Target, a bacterial HEPN domain-containing protein: MKEDDIRILIQYRMEQADTALADAKFLIDGQRSPQSIVNRSYYAMFYAALALLQCQTKTPSKHTGVISLFDTEFVLKGVFPKELSKNFHKAFELRQKSDYRVMKKISAEQALDTWRKAREFVVALKNHVPP

Starting nanobody, numbered sequentially along the chain: QVQLQESGGGLVQAGGSLRLSCTYSGQTFSIAVFGWFRQAPGKERETVATISLVFGWTQYADAVKGRFTISRDNAKDTVYLEMNSLKPEDTAVYYCASINYYSNPGQYDNWGQGTQVTVSS

Predicted starting complex, target first:
């Protein structure tokens, strides 16, 4: 795959991240399910992380593979601060806790916080791709 | 914050070569993209070359392709612009600038003071 083709794919993944953020914002504005807001916010982070991993020609097959590679390829190497990793892991955890296993519901405040952190995450990752 | 300082400008004859340096300091881990820009008198500032510091991807303006090379020396916290086959049209003030990971998308937030390059006939 040539460099131009790789850049097109990465741009597509970043568009997926932007769409997920916009969907989450729409859900926030409509006072919809905190679970749905967290779901879309998590996927925004997921798609942005996947885009950067594809810059390195890595294609993990599972969500935990994306999160693990983000940590080992970027955070442990000092590319991003640990707080972005914590926010990514927290979003994944909250998405999982929306299952029947957790008695405590996701609050509207937690959902809004997750979206704000996802926006910060996506911006940070996009800034590593030259305009 | 990030501070940028250019050096290496000067007067050179057409066909000659010059290497610009930009030393960066402060919160240097935050730098994601680095760029060289130039502005000739009476003209708008234009992009000359950019580099992604993690991935090493470079881009060049059409007018400088094949003549200019952007590079980074991590050990010296310095980015270079090697300029070969210089033309009078390359005469300008050259600036280095950077995008941080937390910047607004595509926005160069940090700028150096500039260094003059003059190419004589």
């Amino acid at each position: 795959m040539k460099e131009d083709d790789i850049r097109i794919l990465i741009q597509y993944r970043m568009e997926q991240a932007d769409t997920a953020l916009a969907d989450a914002k729409f859900l926030i504005d409509g006072q919809r399910s905190p679970q749905s807001i967290v779901n879309r916010s998590y996927y925004a982070m997921f798609y942005a992380a996947l885009a950067l991993l594809q810059c390195q020609t890595k294609t993990p097959s599972k969500h935990t593979g994306v999160i693990s590679l983000f940590d080992t390829e970027f955070v442990l190497k000092g590319v991003f601060p640990k707080e972005l990793s914590k926010n990514f892991h927290k979003a994944f955890e909250l998405r999982q806790k929306s299952d029947y296993r957790v008695m405590k519901k996701i609050s509207a405040e937690q959902a809004l916080d997750t979206w704000r952190k996802a926006r910060e995450f996506v911006v940070a990752l996009k800034n590593h791709v030259p305009p | 914050q990030v501070q940028l300082q250019e050096s290496g400008g000067g007067l050179v004859q057409a066909g000659g070569s010059l290497r610009l340096s930009c030393t960066y300091s402060g919160q240097t881990f935050s730098i994601a993209v680095f760029g060289w820009f130039r502005q000739a008198p009476g003209k708008e500032r234009e992009t000359v070359a950019t580099i992604s510091l993690v991935f090493g991807w470079t881009q060049y303006a059409d007018a400088v392709k094949g003549r200019f090379t952007i590079s980074r020396d991590n050990a010296k916290d310095t980015v270079y612009l090697e300029m070969n086959s210089l033309k009078p049209e390359d005469t300008a003030v050259y600036y280095c600038a950077s995008i941080n990971y937390y910047s607004n998308p595509g926005q160069y937030d940090n700028w150096g003071q500039g260094t003059q390059v003059t190419v004589s006939s």

All structures and binding effects described here are computed, and none has been measured.

## Mutant 1: I99S

The CDR3 change I99S sharply decreases predicted affinity relative to the starting nanobody, which remains the reference. Binder I99 rests against target N127 and P131, whereas the serine mutant cannot be placed on the target with confidence. Serine is short and polar, so it probably cannot cover the surface that isoleucine reaches.

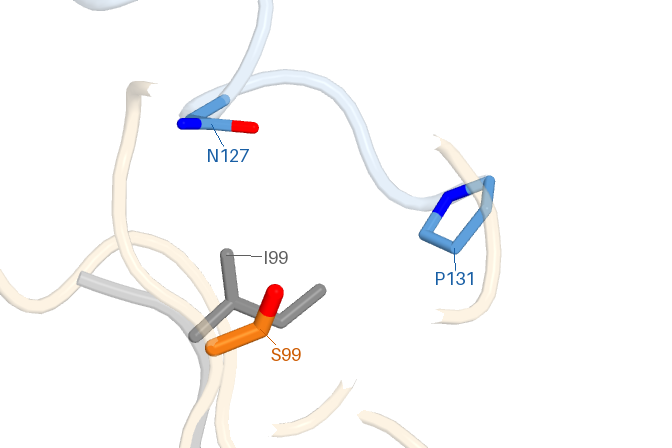
I99S overlaid on the reference pose, with the old side chain in gray, the new one in orange, and target N127 and P131 in blue. Only one of the repeated predictions is pictured each time, with dashes for its possible hydrogen bonds; some don't hold up in repeat predictions, and the text doesn't count them.

## Mutant 2: S30Y, L53V, I99R

Combining S30Y, L53V and I99R, one change in each CDR, gives a mutant that comes out far behind in the prediction. Binder S30 and L53 have no stable contacts to lose, while I99 lies against target N127 and P131. No reliable binding mode emerges, and the contacts do not reveal which change, or which combination, is responsible.

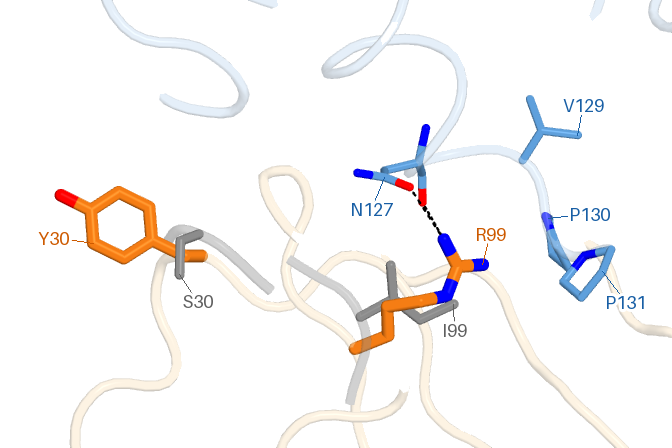
I99R and S30Y, shown with target N127, V129, P130 and P131.

## Mutant 3: S30Y, N100R, S103V

The calculation strongly disfavors S30Y together with N100R and S103V. In the reference, CDR3 residues N100 and S103 hydrogen-bond through their backbones to target N127. Such bonds can survive a new side chain, but only if the loop holds its shape. The mutant has no dependable pose, so a disturbed loop is possible but cannot be traced to one change.

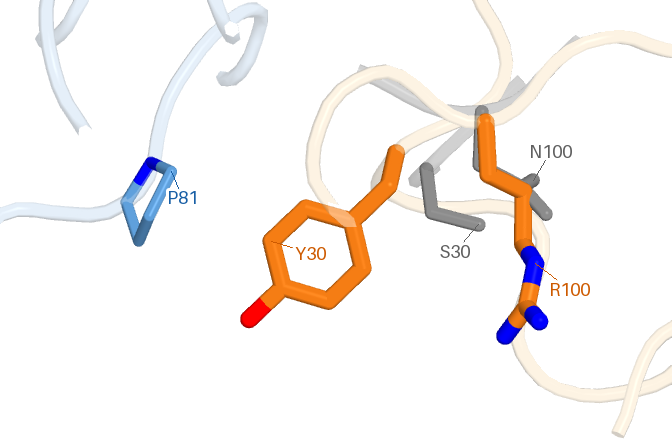
S30Y and N100R superimposed on the reference pose, with target P81.

## Mutant 4: V33A

With V33A alone, in CDR1, the nanobody is expected to be a much weaker binder. Its V33 sits against target H128 and P130, and with alanine there the modelled complex becomes uncertain. The likely cost is the loss of valine's methyl groups, which suit the faces of the histidine and proline rings.

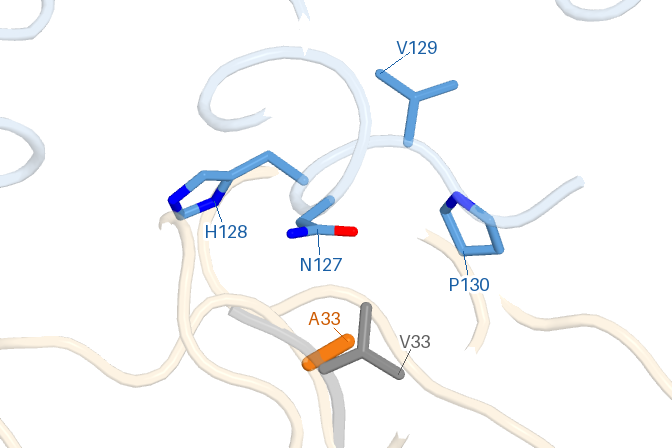
V33A beside target N127, H128, V129 and P130.

## Mutant 5: S52L, Y102H, N104I

Predicted affinity falls steeply with S52L, Y102H and N104I. In CDR2, S52 hydrogen-bonds to the backbone of target H128 and touches P130, while CDR3 residues Y102 and N104 only graze target N127. The mutant finds no convincing placement. Leucine lacks the hydroxyl and may be too bulky so near the target's main chain, though the other changes could contribute.

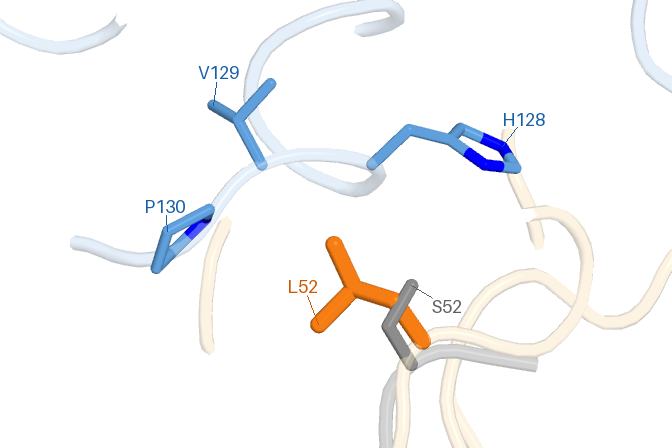
S52L next to target H128, V129 and P130.

## Mutant 6: I31L, V33T, Y101R

The mutant carrying I31L, V33T and Y101R is heavily disfavored by the calculation. Binder I31 only brushes target H128, but V33 meets target H128 and P130, and binder Y101 covers a hydrophobic patch formed by target F80, P81 and A124. Bringing a hydroxyl and a charge to these largely nonpolar contacts is plausibly costly, but there is no trustworthy pose in which to check.

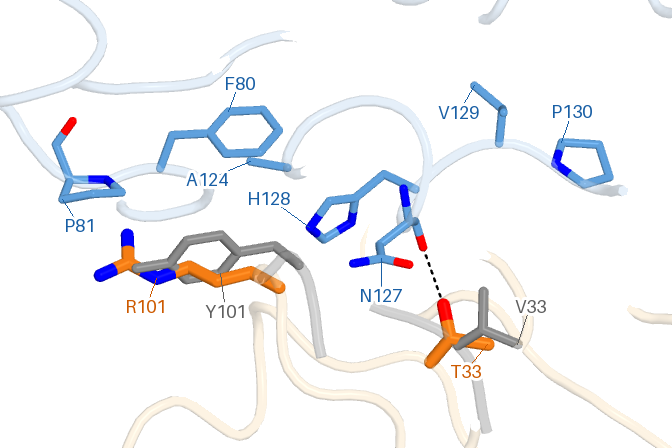
Y101R and V33T, with target F80, P81, A124 and N127 through P130.

## Mutant 7: A32L, V33I, G106S

A32L, V33I and G106S together come out far behind in the prediction, so the starting nanobody is still the reference. Its A32 and V33 both lean on target H128, and its G106 lightly touches target N127 and P131. Each change adds bulk close to the target. Crowding could therefore explain why the mutant has no well-defined binding mode.

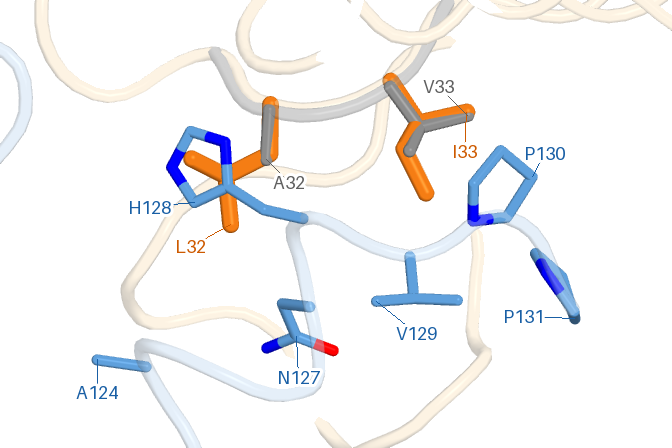
V33I and A32L overlaid on the reference pose, with target A124 and N127 through P131.

## Mutant 8: S30Y, S52G, I99R

With S30Y, S52G and I99R, predicted affinity increases greatly, and this mutant becomes the reference. Binder R99 hydrogen-bonds to target N127, replacing isoleucine's nonpolar contact with N127 and P131. Neither Y30 nor G52 touches the target consistently, so the serine's bond to the backbone of target H128 is gone.

The neighbors rearrange as well. Binder W57 leaves target I10 and C55, takes over the bond to the H128 backbone and settles against P130. Binder V33 loses target P130, and binder A32 gains target N127.

Mutant 2 also has S30Y and I99R, but with L53V in place of S52G. The contrast suggests that glycine makes room for the new tryptophan arrangement, although S52G is not tested alone.

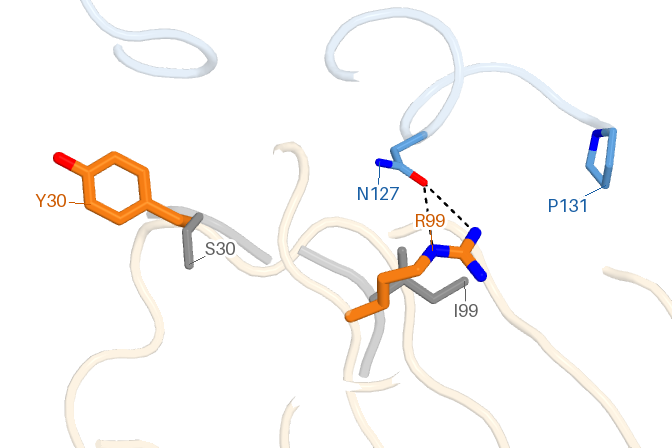
I99R and S30Y, shown with target N127 and P131.

## Mutant 9: W57M

The single CDR2 change W57M is expected to make a far weaker binder. In the reference, W57 hydrogen-bonds to the backbone of target H128 and V129 and lies along V129, P130 and P131. Methionine offers neither a broad ring nor a side-chain hydrogen-bond donor, which probably explains why the mutant cannot be positioned reliably.

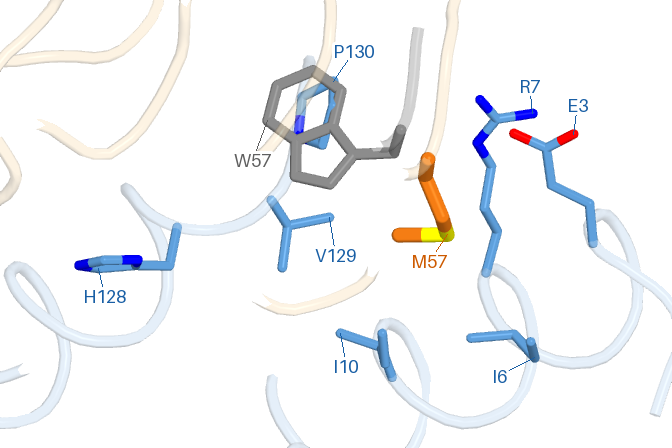
W57M, with target E3, I6, R7, I10 and H128 through P130.

## Mutant 10: S103V

S103V comes out ahead in the prediction and is carried into the reference. Binder V103 keeps the backbone hydrogen bond to target N127, which needs no serine hydroxyl, and binder Y30 now reaches target P81. Valine gains no contact itself, so its branched side chain may act by steadying CDR3. With S30Y and S103V both accepted, N100R becomes the main suspect in mutant 3, although the background there differs.

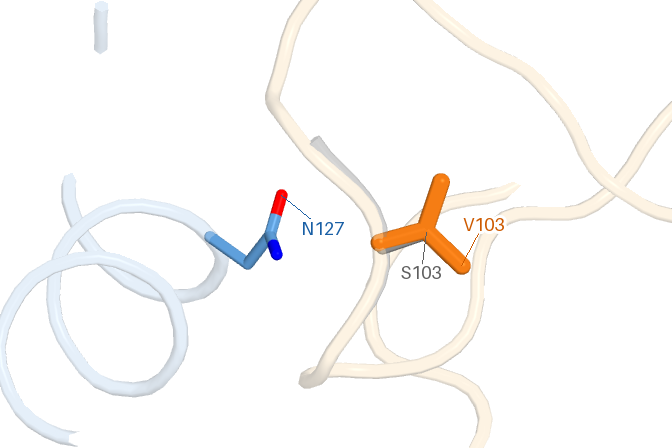
S103V beside target N127.

## Mutant 11: Y101I, Y102D, P105L

Changing CDR3 with Y101I, Y102D and P105L causes a large decrease in predicted affinity. Binder Y101 covers target F80, P81 and A124, binder Y102 skims target V123 and N127, and binder P105 now rests on target K126. The mutant's placement is unresolved. Isoleucine's shorter reach, aspartate's charge and the loss of proline's rigidity could each play a part.

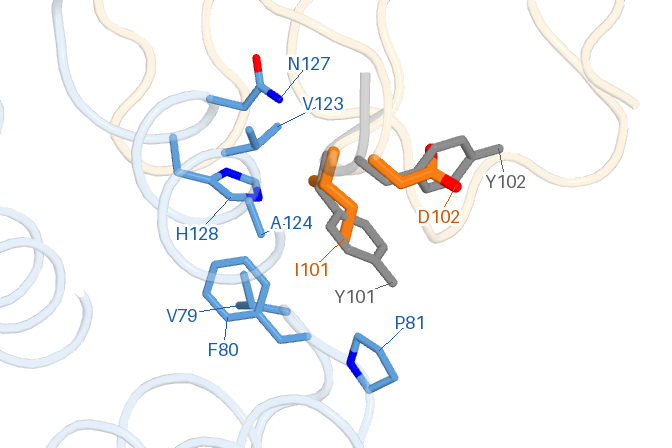
Y101I and Y102D laid over the reference pose, with target residues including F80, P81, V123, A124 and N127.

## Mutant 12: I31F, Y101N, Y102W

A much weaker binder is expected from I31F, Y101N and Y102W. Binder I31 makes no lasting contact and Y102 only marginal ones, so the clearest loss is the Y101 ring on target F80, P81 and A124. Small, polar asparagine seems a poor match for that patch. Without a credible pose, however, clashes from the new aromatic residues cannot be excluded.

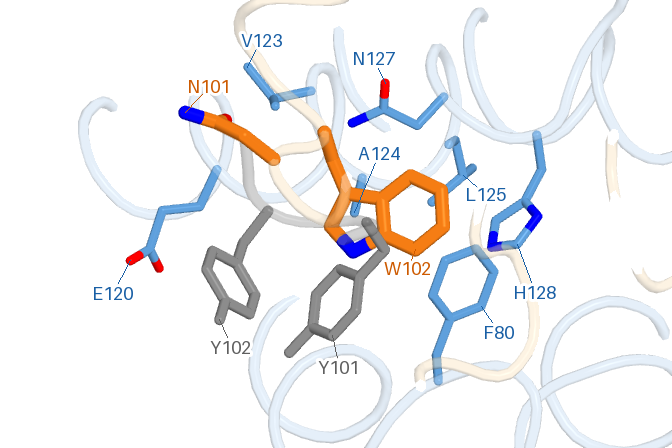
Y101N and Y102W superimposed on the reference pose, with target residues including F80, E120, V123, A124 and N127.

## Mutant 13: N104T, P105S, Q107L

The set N104T, P105S and Q107L is disfavored by the calculation and is not kept. Binder T104 sits more fully against target V123 than the asparagine does, but S105 gives up proline's contact with target K126. Binder position 107 remains off the interface, and Y30 loses its hold on target P81. These losses, perhaps with a looser CDR3, appear to outweigh the gain.

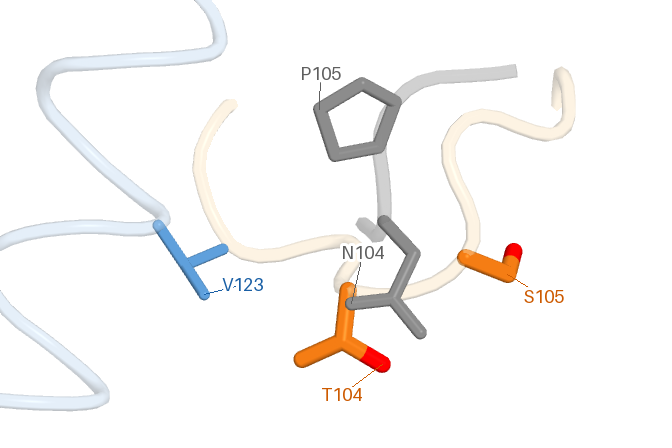
P105S and N104T near target V123, with the reference binder laid onto the mutant's pose.

## Mutant 14: Y30D, I31H, Y101N

Y30D, I31H and Y101N leave the nanobody far behind in the prediction. In the reference, binder Y30 and Y101 both press on target F80 and P81, while binder I31 has no regular partner. The mutant yields no clear complex. Replacing both rings with short polar or charged groups probably leaves the hydrophobic patch poorly covered, in line with mutant 12, which shares Y101N.

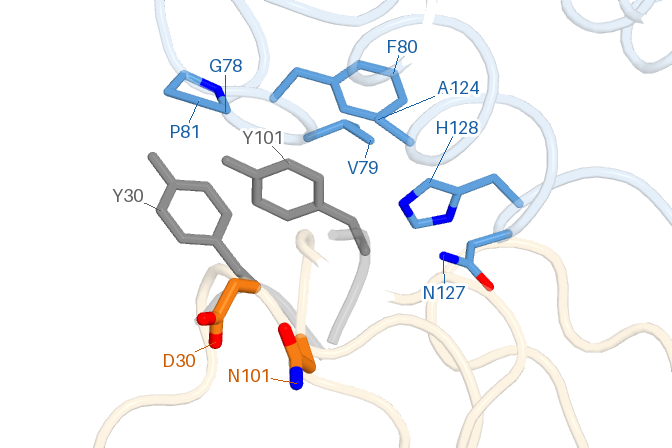
Y101N and Y30D overlaid on the reference pose, with target G78 through P81, A124, N127 and H128.

## Mutant 15: L53V, Y101M, N104P

The calculation favors the combination of L53V, Y101M and N104P, making it the new reference. Binder M101 retains tyrosine's contacts with target F80, P81 and A124 and its backbone bond to N127, and also reaches H128. A long, flexible, nonpolar side chain plausibly molds to this patch.

Binder P104 only brushes target V123 and N127 but may stiffen CDR3, and V53, like the leucine it replaces, makes no stable contact. Elsewhere, binder F29 gains target V79, F80 and P81, while binder F55 loses target Q56. Because the changes arrive together, none can take sole credit.

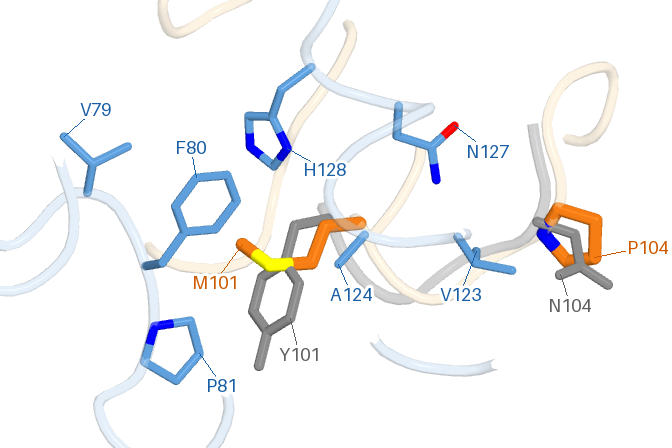
Y101M and N104P, with target V79, F80, P81, V123, A124, N127 and H128.

## Resulting design

Mutant 15 is the best design overall. It carries S30Y, S52G, L53V, I99R, Y101M, S103V and N104P, has a confidently modelled interface, and is expected to be a much stronger binder than the starting nanobody.

Its sequence: QVQLQESGGGLVQAGGSLRLSCTYSGQTFYIAVFGWFRQAPGKERETVATIGVVFGWTQYADAVKGRFTISRDNAKDTVYLEMNSLKPEDTAVYYCASRNMYVPPGQYDNWGQGTQVTVSS

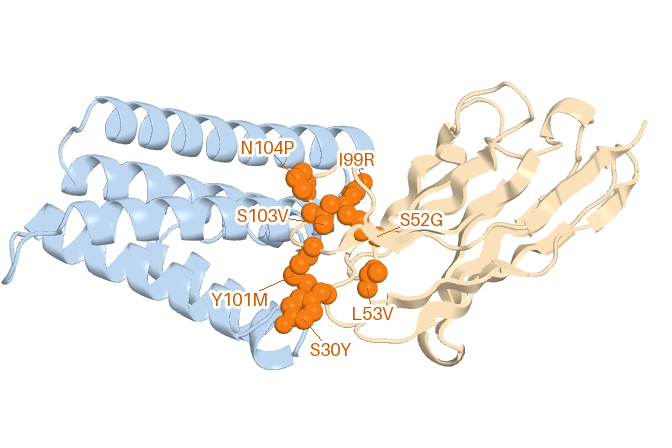
The whole final complex, with the target in pale blue, the binder in pale orange and side chains that differ from the start as orange spheres.

## What this target wants

The predictions favor a binder that grips the target's C-terminal stretch, N127 to P131, with both hydrogen bonds and nonpolar contact. Tryptophan at binder position 57 supplies both, in a design with glycine at nearby position 52. Target N127 is held by binder R99 and by the CDR3 backbone at 101 and 103, with valine preferred to serine at 103.

They also favor hydrophobic cover for target V79, F80, P81 and A124, provided by methionine or tyrosine at binder 101 along with aromatic F29 and Y30. Binder V54 and F55 flank target H128, with F55 extending to target L52, C55 and F74. Binder Y102 and P105 lie along the target helix at E120, A124 and K126.

The changes most clearly disfavored are V33A, I99S and W57M, each tested alone. Combined changes argue more tentatively against small polar or charged residues at binder 101, added bulk at 32, 33 or 52, and loss of P105. Context matters too: S30Y, L53V and I99R are strongly disfavored together on the starting nanobody, yet all belong to the design with the highest predicted affinity.